User: My target is an HTH cro/C1-type domain-containing protein: MKTLKELRTDYGLTQEELGELFKVSSRTIQNMEKDSTNIKDSLLSKYMNAFNVKYDDIFLGNEYENFVFMNNKKKSIILAFKEKERQTT
My starting nanobody is: QVQLVESGGGMVQPGGSLRLSCAASGFTFSDYKIHWVRRAPGKGPEWVSTIGDDGISTYYADSVKGRFTISRDNAKNTLYLQMNSLKPEDTALYYCAKRGGNGGSSVLFFAYWGQGTQVTVSS

Here is the predicted structure of the unmutated complex.
């Protein structure tokens, strides 16, 4: 599961480049990456088609929920690394 | 206060059909995406389908694509799920669900749920 920001950045696209592809302003892309909870279905469909992802593959949330989601991913990666270190000592 | 009330469940043979309904109140129904979620015996909640606030955009789990059709009637504040070609693995308690306010819960947690309606598919 990925945020809208991750979908863009995983391909090295700028907000301006994605805005041009989706025929929306870069400000619209920026606002949706901060808070996607009210994303219009027409724009959501563009993300799904462009990045070949299903609705259930996208994390839609406000700015706080995005922050929590990304922090939980980070914590999971850090814990996995720490568990590997314990196994090798 | 937000209320969601599911109905239309029952027992049906494999290959059969059912139509679920969800009566909504306590919020502006037409402003929100609404979801169907199911819980099979001994399992956690599974997202089934979502309909957009435009009433046209529909999304389905791979396990139900081509068999289930989500729809809404904004004039009646009612969500529907037409379930065709039912399988034993569709046996579950079916809920309609809504995210909270503008921010709502993440997609991992829907904020408002109905009581559920039981669908049992067996021969």
């Amino acid at each position: 599961m990925k945020t809208l920001k991750e979908l863009r950045t995983d391909y090295g696209l700028t907000q301006e480049e994605l805005g041009e592809l989706f025929k929306v302003s870069s400000r619209t892309i920026q606002n949706m990456e901060k808070d996607s909870t009210n994303i219009k279905d027409s724009l959501l469909s563009k993300y799904m088609n462009a990045f070949n992802v299903k609705y259930d593959d996208i994390f839609l949330g406000n700015e706080y929920e995005n922050f929590v989601f990304m922090n939980n991913k980070k914590k999971s990666i850090i814990l996995a690394f720490k568990e590997k270190e314990r196994q090798t000592t | 206060q937000v209320q969601l009330v599911e109905s239309g469940g029952g027992m049906v043979q494999p290959g059969g059909s059912l139509r679920l309904s969800c009566a909504a109140s306590g919020f502006t129904f037409s402003d929100y995406k609404i979801h169907w979620v199911r819980r099979a015996p001994g399992k956690g909640p599974e997202w089934v389908s979502t309909i957009g606030d435009d009433g046209i955009s529909t999304y389905y789990a791979d396990s139900v694509k081509g068999r289930f059709t989500i729809s809404r009637d904004n004039a009646k504040n009612t969500l529907y799920l037409q379930m065709n070609s039912l399988k034993p693995e569709d046996t579950a308690l079916y809920y309609c669900a809504k995210r909270g306010g503008n921010g709502g819960s993440s997609v991992l947690f829907f904020a408002y749920w109905g009581q559920g309606t039981q669908v049992t598919v067996s021969s």
How does it sit?

Advisor: Binder Trp47, Thr50 and Tyr59 gather around target Tyr55. Binder Lys33, Asp62 and Arg99 form salt bridges with target Asp41, Lys54 and Glu65, respectively. Numbering is sequential along each chain, not by antibody convention. All structures and outcomes here are computed predictions, plausible but untested by experiment.

User: Binder Tyr59 hydrogen-bonds to target Asp41 and rests against Met48 and Tyr55; binder Ser105 grazes target Glu65. What about Y59S with S105G?

Advisor: This variant is predicted to bind far worse than the start, with no reliable placement. Losing the aromatic ring probably hollows the interface, though glycine may also loosen CDR3.

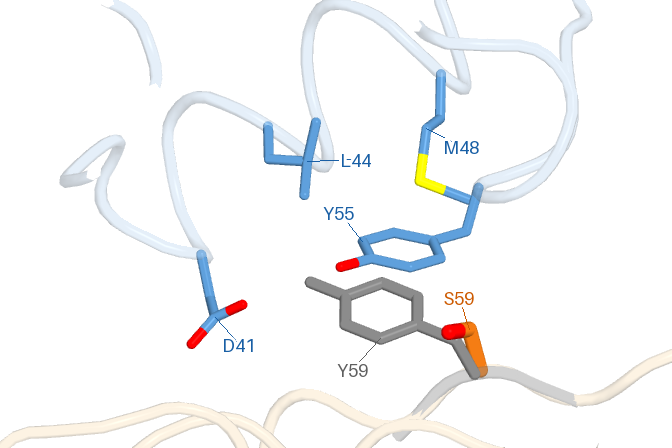
Y59S on the earlier pose, with the old side chain gray, the new orange, and target Asp41, Met48 and Tyr55 blue. Each close-up shows one of several predicted models, with close polar atoms joined by dashes; the description keeps to bonds found in a majority of the models.

User: And S105P with L108E? Binder Ser105 only brushes the target, and Leu108 has no steady contact.

Advisor: The pair is predicted to be beneficial, giving the best design so far. The pose shifts: binder Pro105 lies against target Tyr55 and Asp56, Glu108 skims target Phe69, and Lys33 bonds to target Thr37's backbone. Proline may brace the loop, but its contribution isn't isolated.

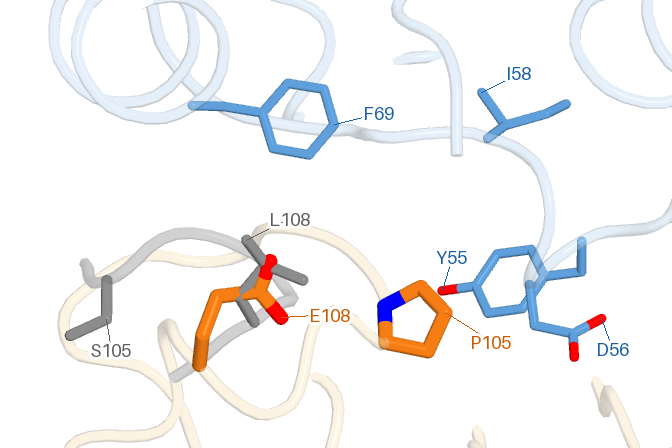
S105P and L108E in the new pose, near target Tyr55, Asp56 and Phe69.

User: From there, what about N102S and P105S? Binder Asn102 grazes target Thr37, and Pro105 has that packing.

Advisor: They are predicted to diminish binding. The serines bond to the backbones of target Thr37 and Ile58, but binder Arg99 and Gly104 lose their hydrogen bonds to target Leu60, perhaps because the loop is less constrained.

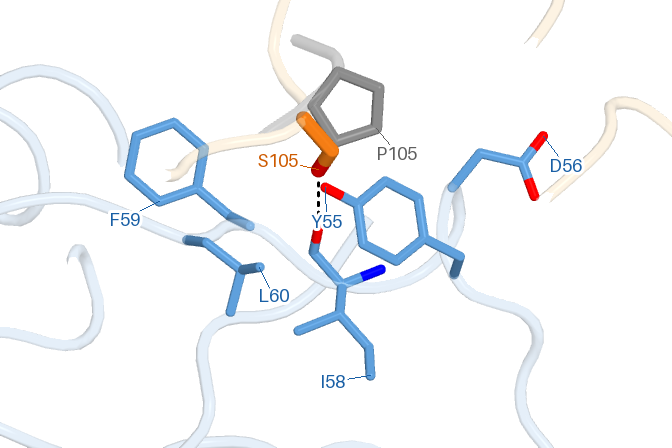
P105S beside target Tyr55, Asp56 and Ile58.

User: Binder Arg99 and Gly104 bond to target Leu60's backbone, while target Glu65 pairs with Arg99 and brushes binder Gly101. How do R99Q, G101D and G104N fare?

Advisor: They are predicted to be strongly deleterious, and no dependable pose emerges. Aspartate may repel target Glu65, or a side chain at 104 may disturb the backbone pairing.

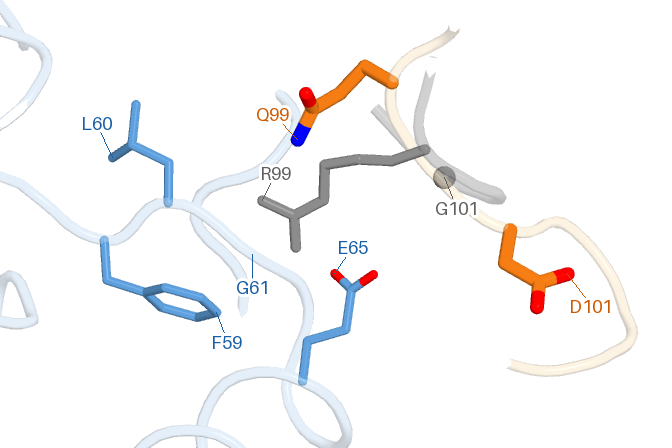
R99Q and G101D on the earlier pose, near target Leu60 and Glu65.

User: What of K33R, N102S and S106N? Binder Lys33 and Asn102 meet target Thr37, and Ser106 rests on target Phe59.

Advisor: This variant is predicted to bind much worse. It docks differently, with binder Arg33 against target Asp41, Leu44 and Tyr55. Target Met1 and Phe59 meet binder Ser102 but scarcely reach Asn106. The new arrangement apparently fits less well.

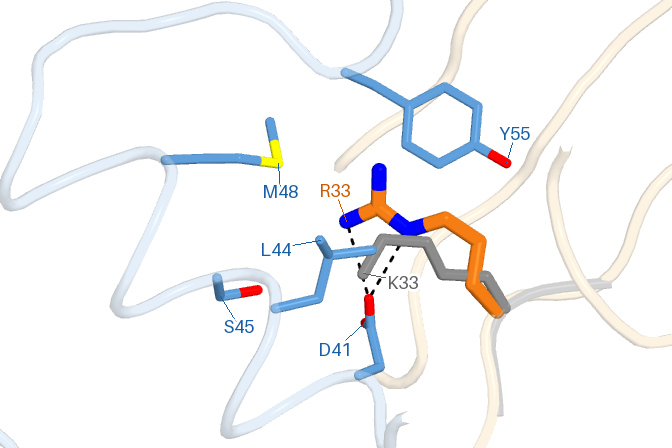
K33R in the new pose, near target Asp41, Leu44 and Tyr55.

User: Binder Ser57 bonds to target Asp41, Arg99 pairs with target Glu65, and Phe109 nestles among target Phe59, Glu65, Val68 and Phe69. What about S57H, R99E and F109R?

Advisor: They are predicted to diminish binding greatly, leaving the placement uncertain. Arginine in a mostly hydrophobic patch and glutamate beside another acid are both plausible causes.

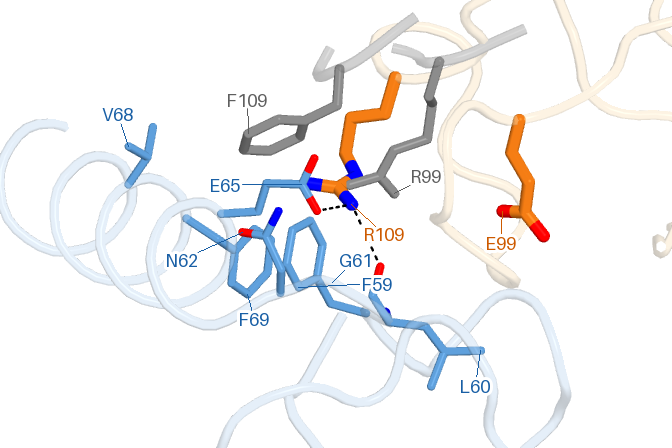
F109R and R99E near target Phe59, Glu65, Val68 and Phe69.

User: Suppose only K33R and S106N are made, at the contacts with target Thr37 and Phe59?

Advisor: That is predicted to be deleterious. In a shifted pose, binder Arg33 pairs with target Asp41, but binder Asp53 also approaches that acid, and Asn106 only skims target Phe59. Repulsion and poorer packing may outweigh the salt bridge.

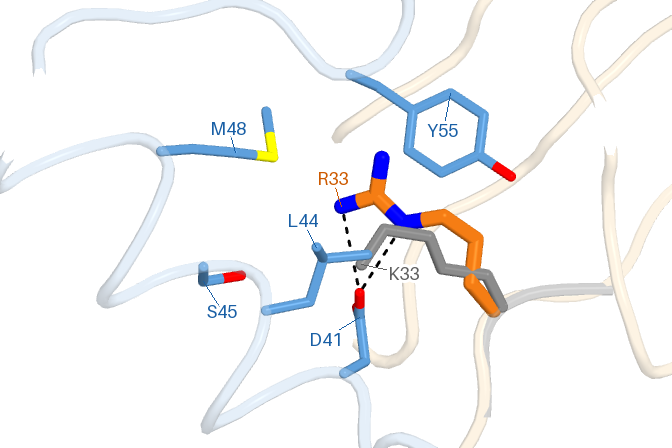
K33R in the new pose, beside target Asp41 and Tyr55.

User: And N102H with S106F, where the old residues graze target Thr37 and lean on Phe59?

Advisor: This variant is predicted to bind worse. The binder shifts, His102 brushes target Tyr55 and Leu60, and Phe106 finds no lasting partner. The rings may fit this loop poorly.

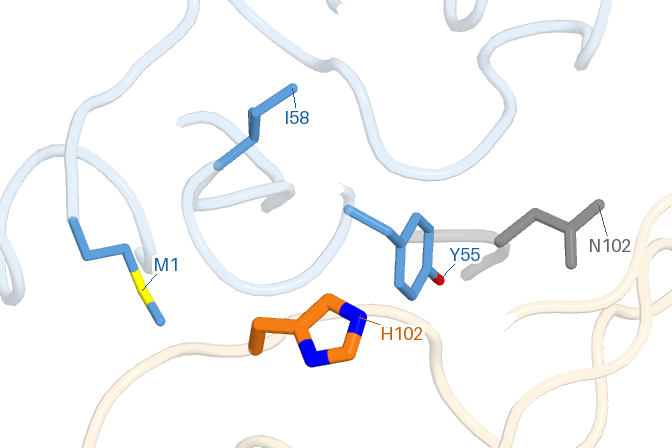
N102H in the new pose, near target Met1, Tyr55 and Ile58.

User: Binder Ser57 bonds to target Asp41, and Asn102 skims target Thr37. What do S57N and N102T do?

Advisor: They are predicted to diminish binding. Binder Asn57 keeps the bond, Thr102 bonds to target Thr37 and Asn38, and Lys33 trades target Thr37 for Asp41. These contacts don't readily explain the decline.

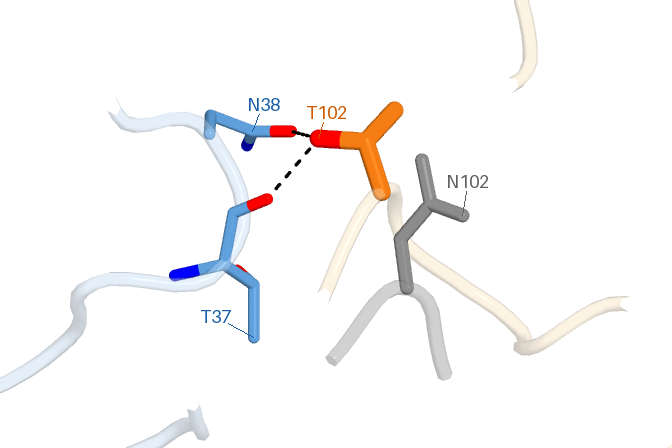
N102T beside target Thr37 and Asn38.

User: What about K33R, R99G and G100A? Binder Lys33 bonds to target Thr37, Arg99 holds target Leu60 and Glu65, and Gly100 has no regular partner.

Advisor: Together they are predicted to boost binding, and all three carry forward. Binder Arg33 keeps the backbone bond, while Gly99 and Ala100 make no steady contact. With a salt bridge gone, contacts don't explain the gain; perhaps CDR3 settles more comfortably.

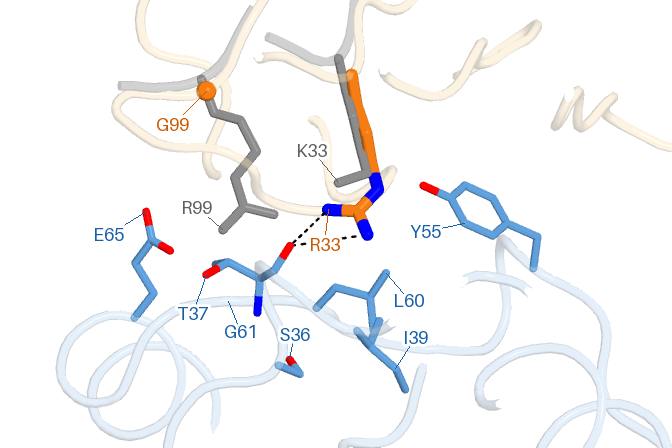
K33R and R99G near target Thr37, Leu60 and Glu65.

User: Binder Ser57 bonds to target Asp41, and Gly104 pairs backbones with target Leu60. How about S57L with G104I?

Advisor: These replacements are predicted to be highly deleterious, without a trustworthy pose. Leucine's side chain cannot hydrogen-bond, and branched isoleucine may obstruct the backbone pairing.

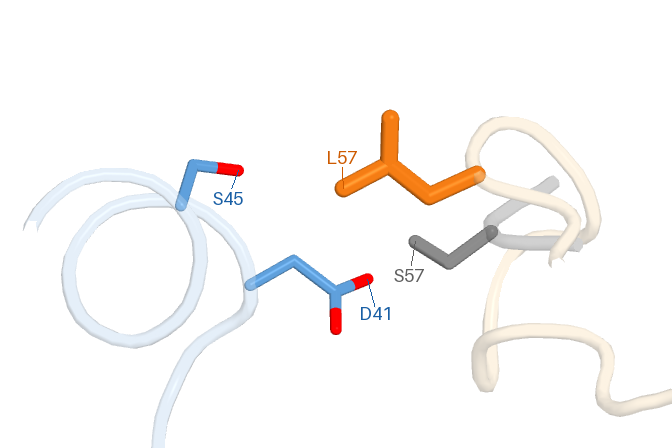
S57L beside target Asp41 and Ser45.

User: And G103N with S106D? Binder Gly103 grazes target Thr37 and Leu60; Ser106 rests against target Met1 and Phe59.

Advisor: This variant is predicted to bind better and becomes the best design so far. Binder Asn103 hydrogen-bonds to target Glu65, Asp106 retains the packing, and Asn102 settles against target Thr37. These gains plausibly outweigh binder Ser57 losing its hydrogen bond.

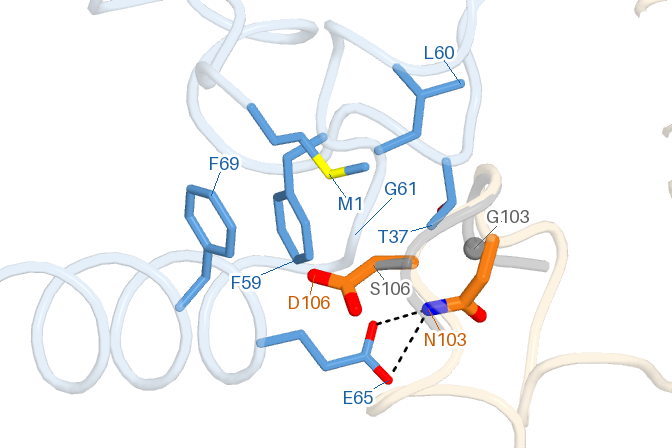
S106D and G103N near target Met1, Phe59 and Glu65.

User: Binder Gly99 lacks a partner, while Asn102 and Asn103 engage target Thr37 and Glu65. What of G99R, N102D and N103G?

Advisor: They are predicted to diminish binding sharply. Binder Arg99 regains target Leu60 and Glu65, but Asp102 and Gly103 make only glancing contacts. The restored salt bridge apparently cannot substitute for the asparagines.

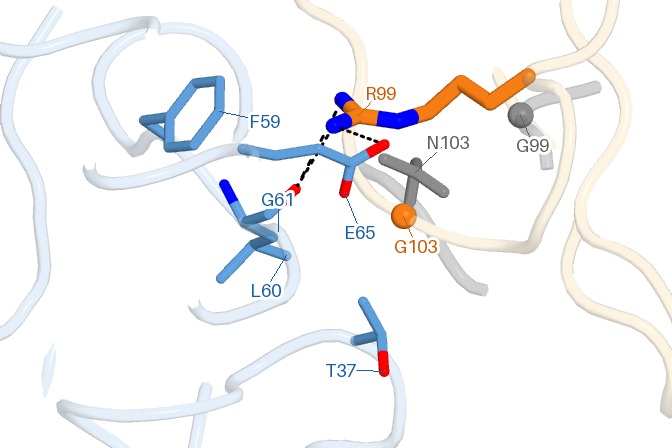
N103G and G99R near target Thr37, Leu60 and Glu65.

User: What about D54Y, G104W and E108H? Binder Asp54 sits near target Asp41, Gly104 bonds to target Leu60, and Glu108 brushes target Asn72.

Advisor: The variant is predicted to bind far worse, and its position is unresolved. Any relief of repulsion between the aspartates may be overwhelmed by tryptophan crowding the backbone contact.

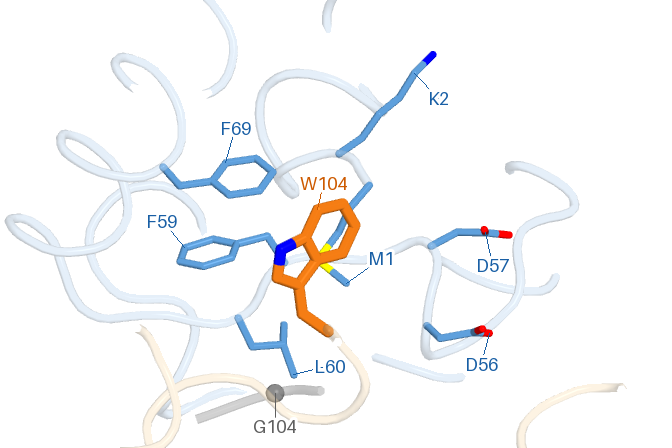
G104W on the earlier pose, near target Phe59 and Leu60.

User: Binder Ala100 skims target Glu65, and Asn103 bonds to it. How do A100S and N103G fare?

Advisor: They are predicted to be deleterious. Binder Ser100 still skims that glutamate, but Gly103 loses the bond and Asn102 loses its packing against target Thr37. This suggests Asn103 helps organize the loop.

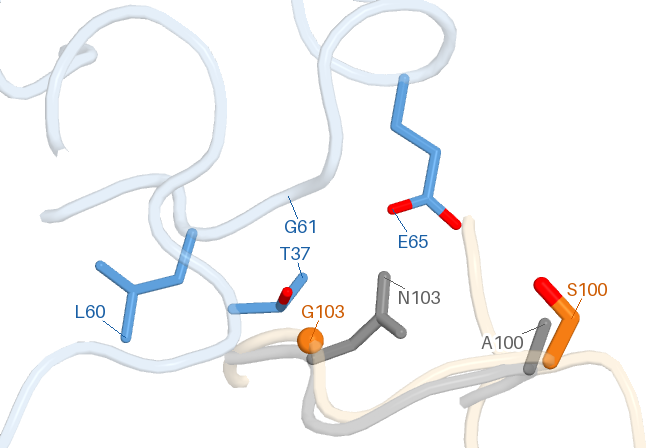
N103G and A100S near target Thr37 and Glu65.

User: And N103D with P105A, replacing the bond donor to target Glu65 and the ring against target Tyr55 and Asp56?

Advisor: The pair is predicted to diminish binding severely, with no convincing pose. Aspartate would face another acid, and alanine probably gives up proline's rigidity and packing.

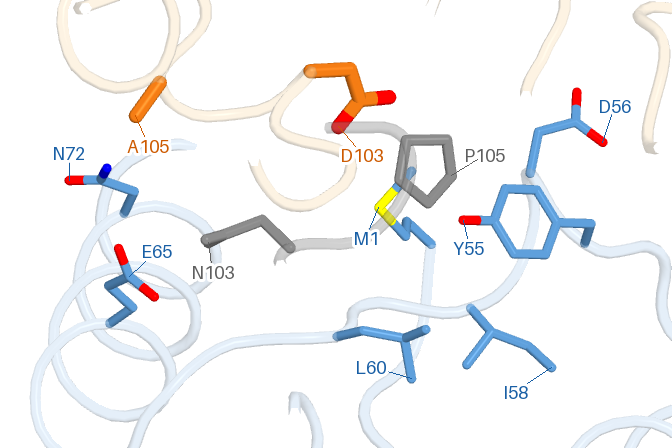
N103D and P105A on the earlier pose, near target Tyr55, Asp56 and Glu65.

User: Binder Asn102 leans on target Thr37, and Asp106 on target Met1 and Phe59. What about N102Y and D106G?

Advisor: This variant is predicted to bind much worse. The pose shifts, binder Tyr102 grazes target Tyr55, and Gly106 disengages. Binder Phe110 reaches target Glu65 and Val68, but Asn103 and Gly104 lose their hydrogen bonds, suggesting a displaced CDR3.

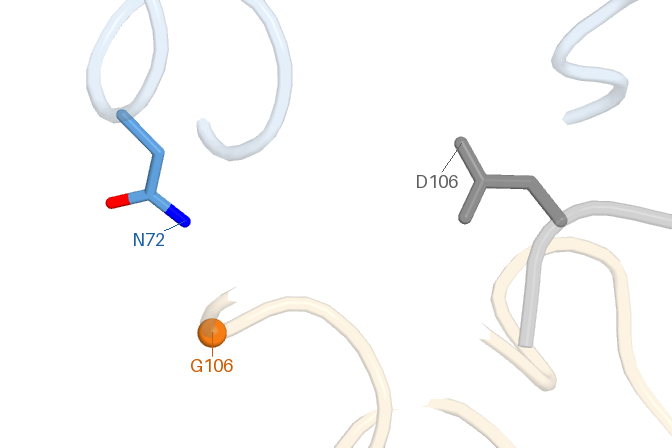
D106G in the new pose, with target Asn72.

User: What do R33I, D54Y and D106Y do? Binder Arg33 now bonds to target Ile39's backbone, Asp54 neighbors target Asp41, and Asp106 meets target Met1 and Phe59.

Advisor: They are predicted to be strongly deleterious, and no clear placement results. Isoleucine cannot supply arginine's hydrogen bond, and the tyrosines may be too bulky.

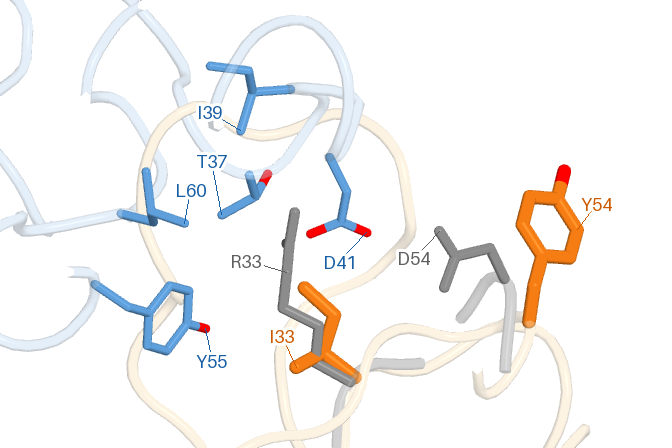
R33I and D54Y on the earlier pose, near target Ile39 and Asp41.

User: Which design comes out best, and what does this target want?

Advisor: The best carries K33R, R99G, G100A, G103N, S105P, S106D and L108E, and is predicted to bind far better than the start, in a well-defined pose: QVQLVESGGGMVQPGGSLRLSCAASGFTFSDYRIHWVRRAPGKGPEWVSTIGDDGISTYYADSVKGRFTISRDNAKNTLYLQMNSLKPEDTALYYCAKGAGNNGPDVEFFAYWGQGTQVTVSS

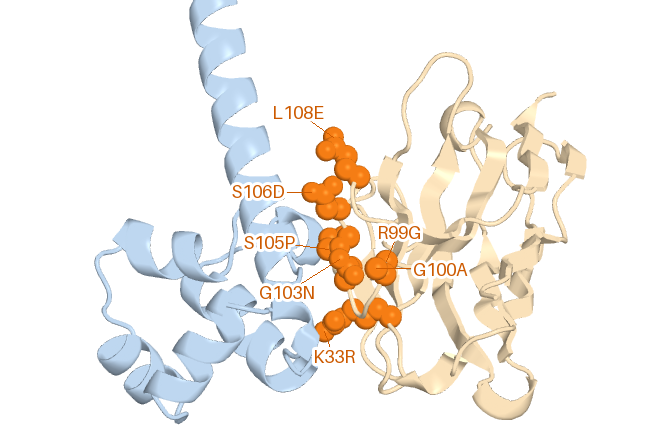
The final complex, with the target pale blue, the binder pale orange, and side chains differing from the start as orange spheres.

The predictions favor aromatic packing at two patches: binder Trp47 and Tyr59 around target Tyr55, and binder Phe109 against target Phe59, Val68 and Phe69. Polar support comes from a long, basic hydrogen-bond donor at binder 33 reaching the target's backbone, and from binder Asp62 pairing with target Lys54.

In CDR3, they favor Asn102 against target Thr37, a neutral donor at 103 for target Glu65, glycine at 104 beside target Leu60, proline at 105 against target Tyr55 and Asp56, and serine or aspartate at 106 on target Phe59.

They disfavor bulk at binder 102, 104 and 106, acids facing target Glu65, and loss of the aromatic contacts, while an added salt bridge guarantees nothing. Because the replacements come in groups, each single-position preference remains an inference.